# Changing an antibody Fv against a fungal DRBM domain-containing protein

The target is a DRBM domain-containing protein from Agaricomycetes, possibly just one domain of it: MSSVDQWRMELNNYLQRSQQTGILSWEVTSSGPPHARIWTAVAYIRGVEYGHASASTSAGAKEEAARQTLSALRAERAGY

The starting antibody Fv: VH: QITLKESGPTLVKPTQTLTLTCTFSGFPFSTPGIQMSWIRQPPGKALEWLASINVRDKKRYNPSLKSRLTVTKDTSKNQVVLTMTNMDPVDTATYYCARQKSFYIEYWGQGTLVTVSS VL: DIQMTQSPSSLSTSVGDRVTITCRASQDIYKNVAWYQQKPGKAPKLLIYDADRLYSGVASRFSGSGSGTDFTFTISSLQPEDVATYFCQQDFNWPYTFGQGTKLEIK

The two are predicted to dock like this:
């Protein structure tokens, strides 16, 4: 298990290297009873969904959504 | 092979509602970063992005036209549908379906000319 | 909305000449610009993305540059098949907006 914000940090670094830090935005919501709350995070690149994940914490949901987003951005660049 | 094709009426009277269908194939709609978009071009004028939809039903609309536009999808048929209400002669344009990623729009349908006249 | 102001609106030049077309964005969009070629009766064709990256299969005489608000598209040596209208587009955020186009002709 990496640090709690490893993937968000790597995603931000990736965008900074490409001079595109202004294109990432987040939507974070929660649902369910207080003792079993589920958090959902959606990462948007240029307004387009790139990551979507749910977890027992908002940080965990954001981390998985960031991993998905970074993986998708890297795949797009490699497919040039 | 990726294909996109627009279908629907080519002549619409003022005040009527336009419904266009885009049928696509050759890629997984669930691929992260993909959305299907509608773009139009009046004769001799600039392209205008209208709307988009992704596999999770996240919809975006051009704010100048939002009250007139609805985009929906039928994933089982690989279709996206655009509805535009209260058509006017100024809406005469070629309407394109496109596959969009955040970096570019690389796949366009051939387009369908919709003429709005009495 | 982010406005893309393109110039010139038309251009007539000779085969072999260098062609330059510019776009200005109404706000900082970093490198989030694409350039398209459109021939009469056809859908646009992507040439350049991320301001300066050549799309796969596009001839190397096409190039782009710029960042922030000012962007340039260049054809290094005009060929007869390059007669078309060229558009810039910002893909920074919705609504995704296009320049009004540059009609390129050979005199």
């Amino acid at each position: 298990m990496s640090s709690v914000d490893q993937w968000r940090m790597e995603l931000n670094n990736y965008l900074q290297r490409s001079q595109q830090t202004g294109i990432l935005s987040w939507e974070v919501t929660s649902s369910g009873p207080p003792h079993a709350r589920i958090w959902t995070a959606v990462a948007y690149i240029r307004g387009v969904e790139y990551g979507h994940a749910s977890a027992s914490t908002s940080a965990g949901a954001k981390e998985e959504a960031a991993r998905q987003t970074l993986s998708a951005l890297r795949a797009e660049r490699a497919g040039y | 092979q990726i294909t996109l094709k627009e279908s629907g009426p080519t002549l619409v009277k003022p005040t009527q509602t336009l419904t266009l269908t885009c049928t696509f194939s050759g890629f997984p709609f669930s691929t992260p970063g993909i959305q299907m978009s509608w773009i139009r071009q009046p004769p001799g004028k600039a392209l205008e992005w209208l709307a988009s939809i992704n596999v999770r039903d996240k919809k975006r609309y051009n704010p100048s036209l939002k009250s007139r536009l609805t985009v929906t999808k039928d994933t089982s048929k690989n279709q996206v549908v655009l509805t535009m209400t209260n058509m006017d002669p100024v809406d005469t344009a070629t309407y394109y379906c496109a596959r969009q990623k955040s970096f570019y729009i690389e796949y366009w349908g051939q387009g369908t000319l919709v003429t709005v006249s009495s | 909305d982010i406005q893309m102001t393109q110039s010139p609106s038309s251009l007539s030049t000779s085969v072999g000449d260098r062609v330059t077309i510019t776009c200005r964005a109404s706000q900082d969009i970093y490198k989030n610009v694409a350039w398209y070629q459109q021939k009469p009766g056809k859908a646009p064709k992507l040439l350049i993305y991320d301001a300066d990256r050549l799309y796969s299969g596009v001839a190397s005489r096409f190039s782009g540059s710029g960042s922030g608000t000012d962007f340039t598209f260049t054809i290094s040596s005009l060929q007869p098949e390059d007669v078309a209208t060229y558009f810039c587009q910002q893909d920074f955020n919705w609504p995704y907006t296009f320049g009004q186009g540059t009609k390129l002709e050979i005199k």

Each chain is numbered sequentially, not by an antibody scheme. Binder residues are marked VH or VL, and unmarked residues belong to the target. All structures and binding outcomes here come from computation, not measurement.

The site centres on the loop residues Arg46 and Gly47 and the strand that follows. VL Asp50 and VL Asp91 form salt bridges with Arg46, while VH Gly33, VH Asn54 and VH Arg56 engage Glu49. CDR-H3 reaches Tyr50 and the helical residue Glu76. Each round alters the template, meaning the best design so far.

## Round 1: VL Tyr30→His + VL Trp94→Leu

VL Tyr30 in CDR-L1 rests against Gln19, and VL Trp94 in CDR-L3 grazes Gly47. Predicted binding is weaker, so the template stays. No reliable pose emerges to explain the loss, and either change could be responsible.

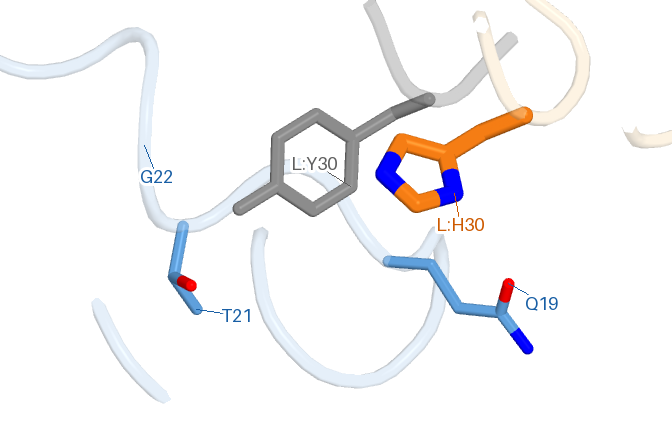
VL Tyr30→His near Gln19, Thr21 and Gly22, with the old side chain gray, the new one orange and target residues blue. Only one of the repeated predictions is pictured each time, with dashes for its possible hydrogen bonds; the text follows the consensus of the predictions, so the two can differ.

## Round 2: VH Phe103→Trp + VL Trp94→Leu

VH Phe103 in CDR-H3 lies against Arg46, while VL Trp94 skims Gly47. This variant is a poorer predicted binder, with an uncertain pose. VL Leu94 is a suspect common to both rounds, but neither isolates it.

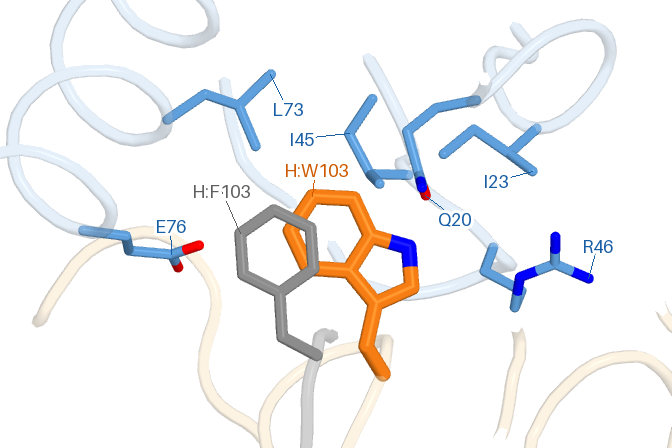
VH Phe103→Trp among Ile45, Arg46, Leu73 and Glu76.

## Round 3: VH Lys101→Tyr + VL Tyr30→Leu

VH Lys101 in CDR-H3 leans on Glu76, and VL Tyr30 on Gln19. The pair is predicted to boost binding greatly and enters the template.

VH Tyr101 keeps the Glu76 contact and hydrogen-bonds to the Tyr80 backbone, while VL Leu30 only brushes Gln20. VH Ser102 gains packing against Glu76, and VH Phe103 against Tyr50. A better-seated CDR-H3 may explain the gain, though the two changes cannot be separated.

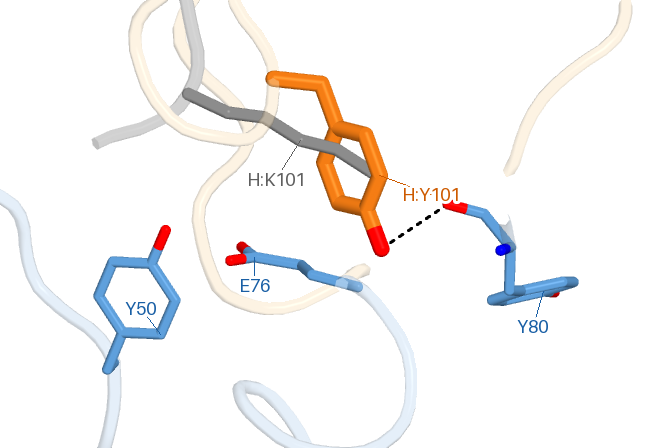
VH Lys101→Tyr beside Tyr50, Glu76 and Tyr80.

## Round 4: VH Arg56→Asn + VH Arg60→Tyr

Both arginines sit in CDR-H2. VH Arg56 forms a salt bridge with Glu49 and touches His52, and VH Arg60 hydrogen-bonds to the Gly47 backbone. The variant is far less likely to bind, by the model. Its pose is unresolved, but short, neutral asparagine cannot replace a salt bridge.

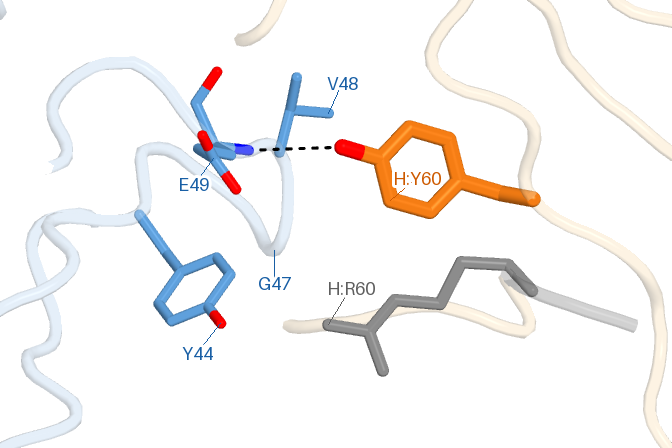
VH Arg60→Tyr near Tyr44, Gly47 and Glu49.

## Round 5: VH Arg60→Tyr

Now only VH Arg60, the partner of the Gly47 backbone, changes. Predicted binding is much weaker, so this change alone is enough for a large loss. There is no dependable pose, but a rigid ring plausibly cannot donate a hydrogen bond where the long, flexible arginine does.

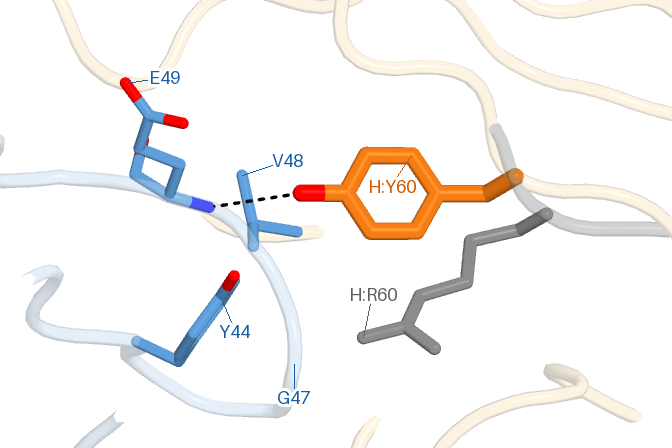
VH Arg60→Tyr with Tyr44, Gly47, Val48 and Glu49.

## Round 6: VH Gly33→Asn + VH Ser102→Lys

VH Gly33 in CDR-H1 bonds to Glu49 backbone to backbone, and VH Ser102 hydrogen-bonds to Glu76. Together the changes are predicted to be very harmful.

VH Asn33 still bonds to the Glu49 backbone, and VH Lys102 touches Tyr50 and pairs with Glu76. Salt bridges also join VH Lys58 to Glu27 and VL Asp91 to Arg46. However, VH Pro32 leaves Tyr50 and Ala72, and VH Gln35 leaves Val48. The added charge pairs apparently fail to offset disturbed packing around CDR-H1.

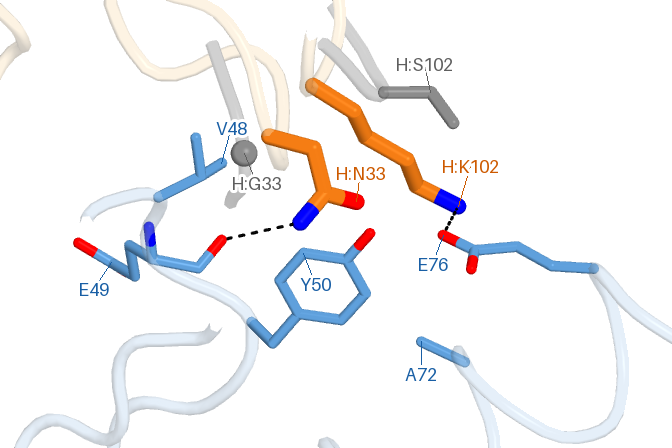
VH Gly33→Asn + VH Ser102→Lys near Glu49, Tyr50 and Glu76, with the old binder laid onto the new pose.

## Round 7: VH Lys58→Thr + VL Asp91→Gln

VH Lys58 in CDR-H2 lies along Tyr44, and VL Asp91 in CDR-L3 makes a backbone hydrogen bond with Arg46. The pair is predicted to diminish binding.

VH Thr58 hydrogen-bonds to Glu49, but VL Gln91 scarcely reaches Arg46. VH Ser102 shifts from Glu76 to Tyr50, and VH Phe103 loses Ile45. Removing a negative charge near Arg46 may contribute, as may the lost packing.

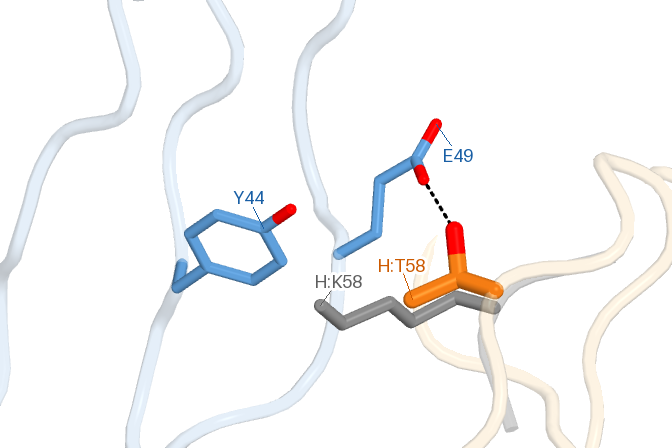
VH Lys58→Thr beside Tyr44 and Glu49.

## Round 8: VH Tyr104→Asn

VH Tyr104 in CDR-H3 has no lasting contact with the target. The variant is less likely to bind, by the model.

VH Asn104 makes none either, so direct contacts do not explain the result. Elsewhere, VL Phe92 lets go of Arg46, while VL Leu30 and VL Asn32 engage Gln20. The ring may help position the neighbouring loops.

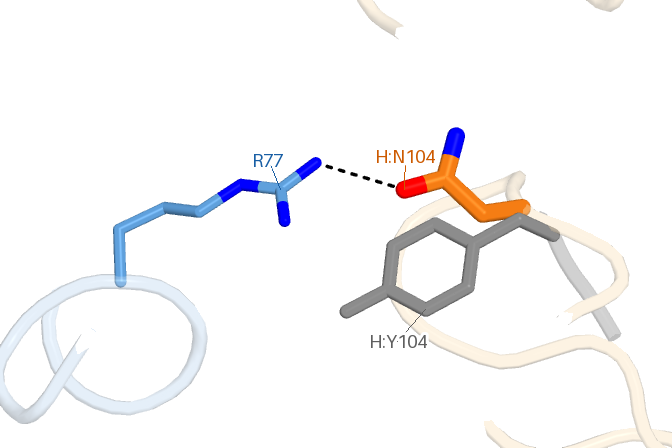
VH Tyr104→Asn with Arg77.

## Round 9: VH Arg56→Tyr + VL Asn32→Glu

VH Arg56 pairs with Glu49 and rests on His52, while VL Asn32 in CDR-L1 hydrogen-bonds to Arg46. The result is a far poorer predicted binder that cannot be placed reliably. An acid near Arg46 looks complementary, but it may fit badly or be outweighed by losing the Glu49 salt bridge.

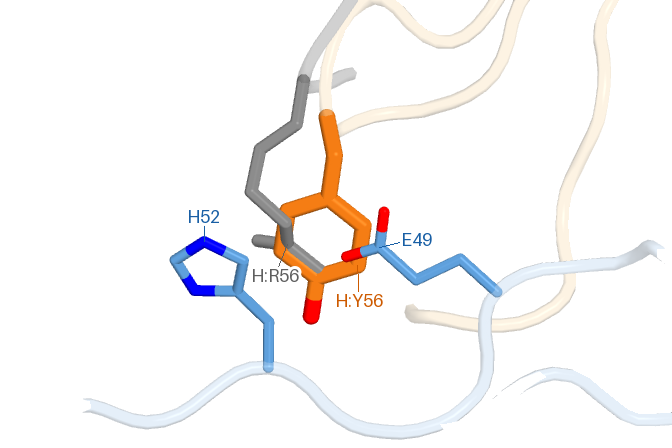
VH Arg56→Tyr near Glu49 and His52, with the variant laid onto the template's pose.

## Round 10: VL Trp94→Tyr

In the template, still that of round 3, VL Trp94 makes no consistent target contact. Predicted binding is stronger, and the change is carried forward.

VL Tyr94 settles against Gly47, as does VH Arg60. VH Arg56 adds a hydrogen bond to His52, and VL Asp91 a salt bridge with Arg46. Glycine leaves its backbone exposed, and the smaller ring probably fits that surface better than tryptophan does.

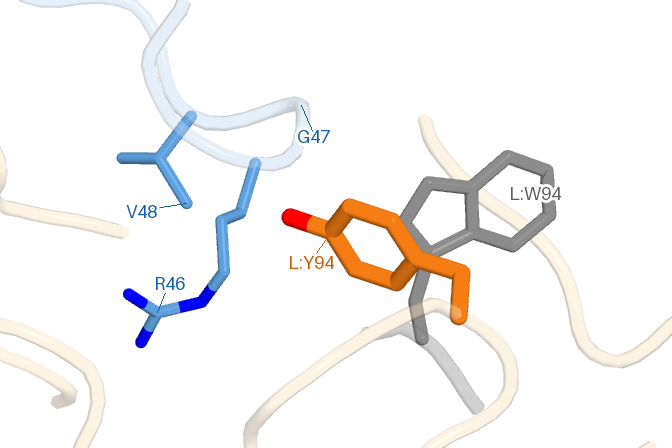
VL Trp94→Tyr beside Arg46, Gly47 and Val48.

## Round 11: VH Arg56→Asn + VH Arg60→Gly

VH Arg56 holds Glu49 and His52, and VH Arg60 both bonds to and lies against Gly47. Replacing them is predicted to diminish binding sharply. No trustworthy pose is found, but the loss of two long, positive hydrogen-bond donors is a likely cause.

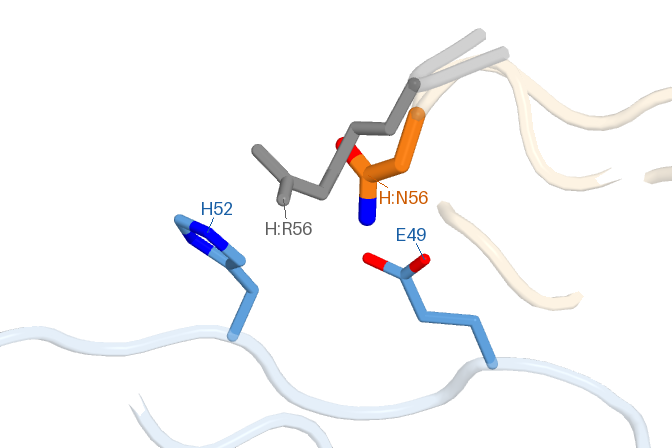
VH Arg56→Asn near Glu49 and His52, with the variant laid onto the template's pose.

## Round 12: VH Gly33→Tyr + VL Asn32→Asp

VH Gly33 bonds to the Glu49 backbone, and VL Asn32 touches and hydrogen-bonds to Arg46. By the model, this variant is much less likely to bind, and its pose is uncertain. A ring may crowd the close backbone approach that glycine allows, although the new acid could also be at fault.

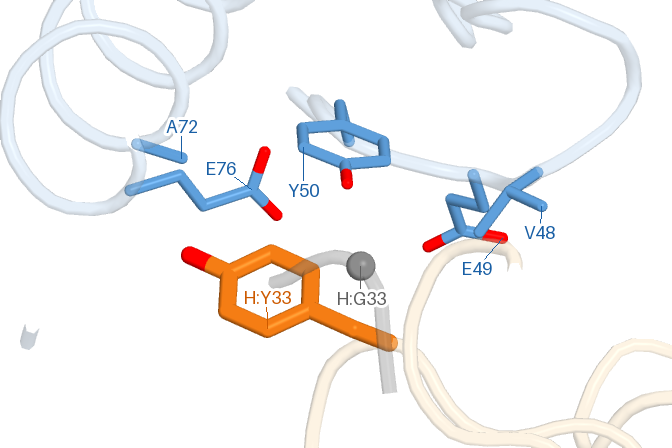
VH Gly33→Tyr near Val48, Glu49 and Tyr50.

## Round 13: VH Ser102→Tyr + VL Phe92→Glu

VH Ser102 hydrogen-bonds to Glu76. VL Phe92 in CDR-L3 contacts Ile23 and Arg46, with a backbone hydrogen bond to the latter. The pair is predicted to be helpful and joins the template.

VH Tyr102 covers Tyr50 and Ala72, while VL Glu92 keeps the backbone bond and adds a salt bridge with Arg46. VH Tyr104 and VL Tyr49 now reach Tyr80, and VH Lys58 pairs with Glu27. In exchange, VH Pro32 gives up Tyr50 and Ala72, and VH Gly33 its Glu49 bond. Aromatic packing and charge pairing may both contribute.

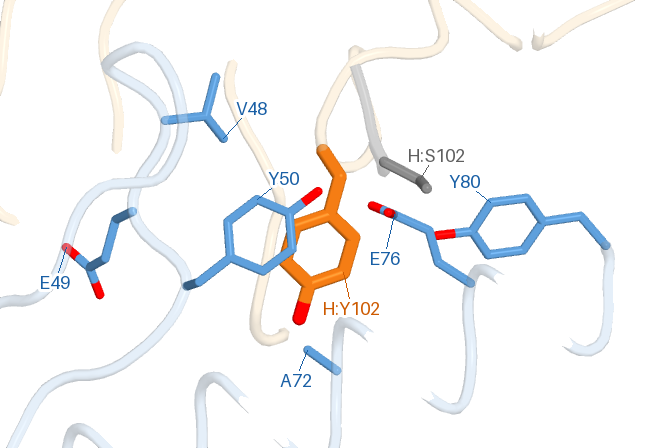
VH Ser102→Tyr near Tyr50, Ala72 and Glu76, with the old binder laid onto the new pose.

## Round 14: VL Asn32→Ser + VL Tyr94→Trp

VL Asn32 hydrogen-bonds to Arg46, and VL Tyr94 sits against Gly47. Predicted binding is weaker, and the template stands.

VL Ser32 hardly meets Arg46, VL Trp94 finds no stable contact, and VH Arg60 loses its bond to Gly47. Round 10 suggests that tryptophan accounts for some of the loss, and serine may be too short.

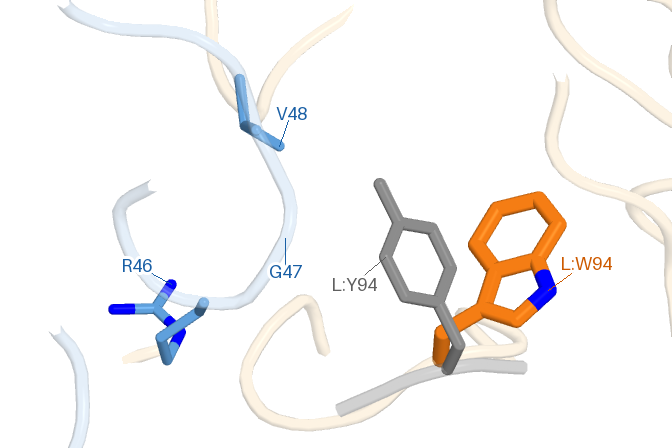
VL Tyr94→Trp beside Arg46, Gly47 and Val48.

## Round 15: VH Tyr102→Trp + VL Asp91→Arg

VH Tyr102 rests on Tyr50 and Ala72, while VL Asp91 holds Arg46 through a salt bridge and a backbone bond. The combination is predicted to be strongly harmful, leaving no clear pose. Repulsion between VL Arg91 and Arg46 is a plausible cause, though the larger ring may also fit poorly.

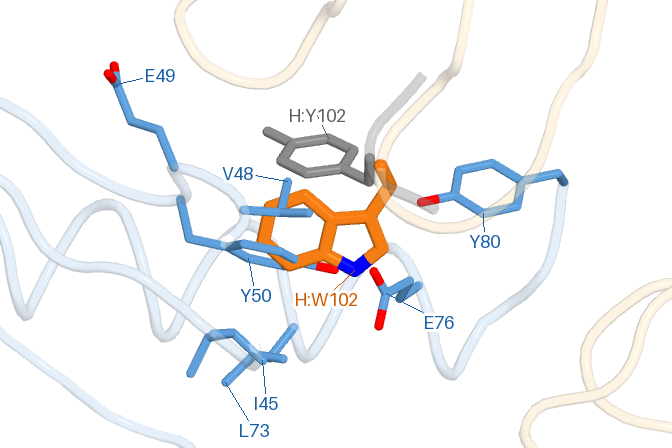
VH Tyr102→Trp near Tyr50, Leu73 and Glu76, with the variant laid onto the template's pose.

## The final design

The best design is the template from round 13: VH: QITLKESGPTLVKPTQTLTLTCTFSGFPFSTPGIQMSWIRQPPGKALEWLASINVRDKKRYNPSLKSRLTVTKDTSKNQVVLTMTNMDPVDTATYYCARQYYFYIEYWGQGTLVTVSS VL: DIQMTQSPSSLSTSVGDRVTITCRASQDILKNVAWYQQKPGKAPKLLIYDADRLYSGVASRFSGSGSGTDFTFTISSLQPEDVATYFCQQDENYPYTFGQGTKLEIK

It carries VH Lys101→Tyr + VH Ser102→Tyr + VL Tyr30→Leu + VL Phe92→Glu + VL Trp94→Tyr. Its predicted binding is far stronger than the starting design's, and its interface is modelled with confidence.

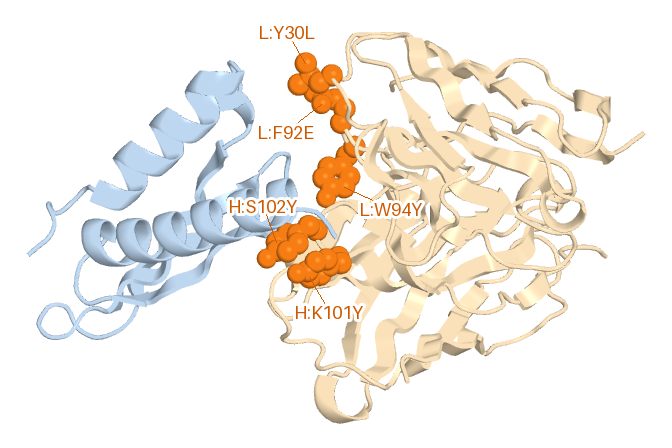
The final complex, with the target pale blue, the binder pale orange and the changed side chains as orange spheres.

## What this target wants

At Arg46, the predictions favor acids at VL 91 and VL 92, with a neutral asparagine at VL 32. At Gly47 they favor VL Tyr94 and VH Arg60, both supported by single changes. Glu49 and His52 suit the reach and positive charge of VH Arg56.

Over Ile45, Val48, Tyr50, Ala72 and Tyr80, the favored surface is aromatic: VH Tyr101, VH Tyr102, VH Phe103 and VH Tyr104. Only the last of these is tested alone.

The predictions argue against replacing the CDR-H2 arginines, removing the VH 104 ring or restoring tryptophan at VL 94. Less certainly, since the evidence comes from paired changes, they disfavor losing the VL 91 acid, placing an acid at VL 32, enlarging VH Gly33, and using tryptophan at VH 102 or VH 103.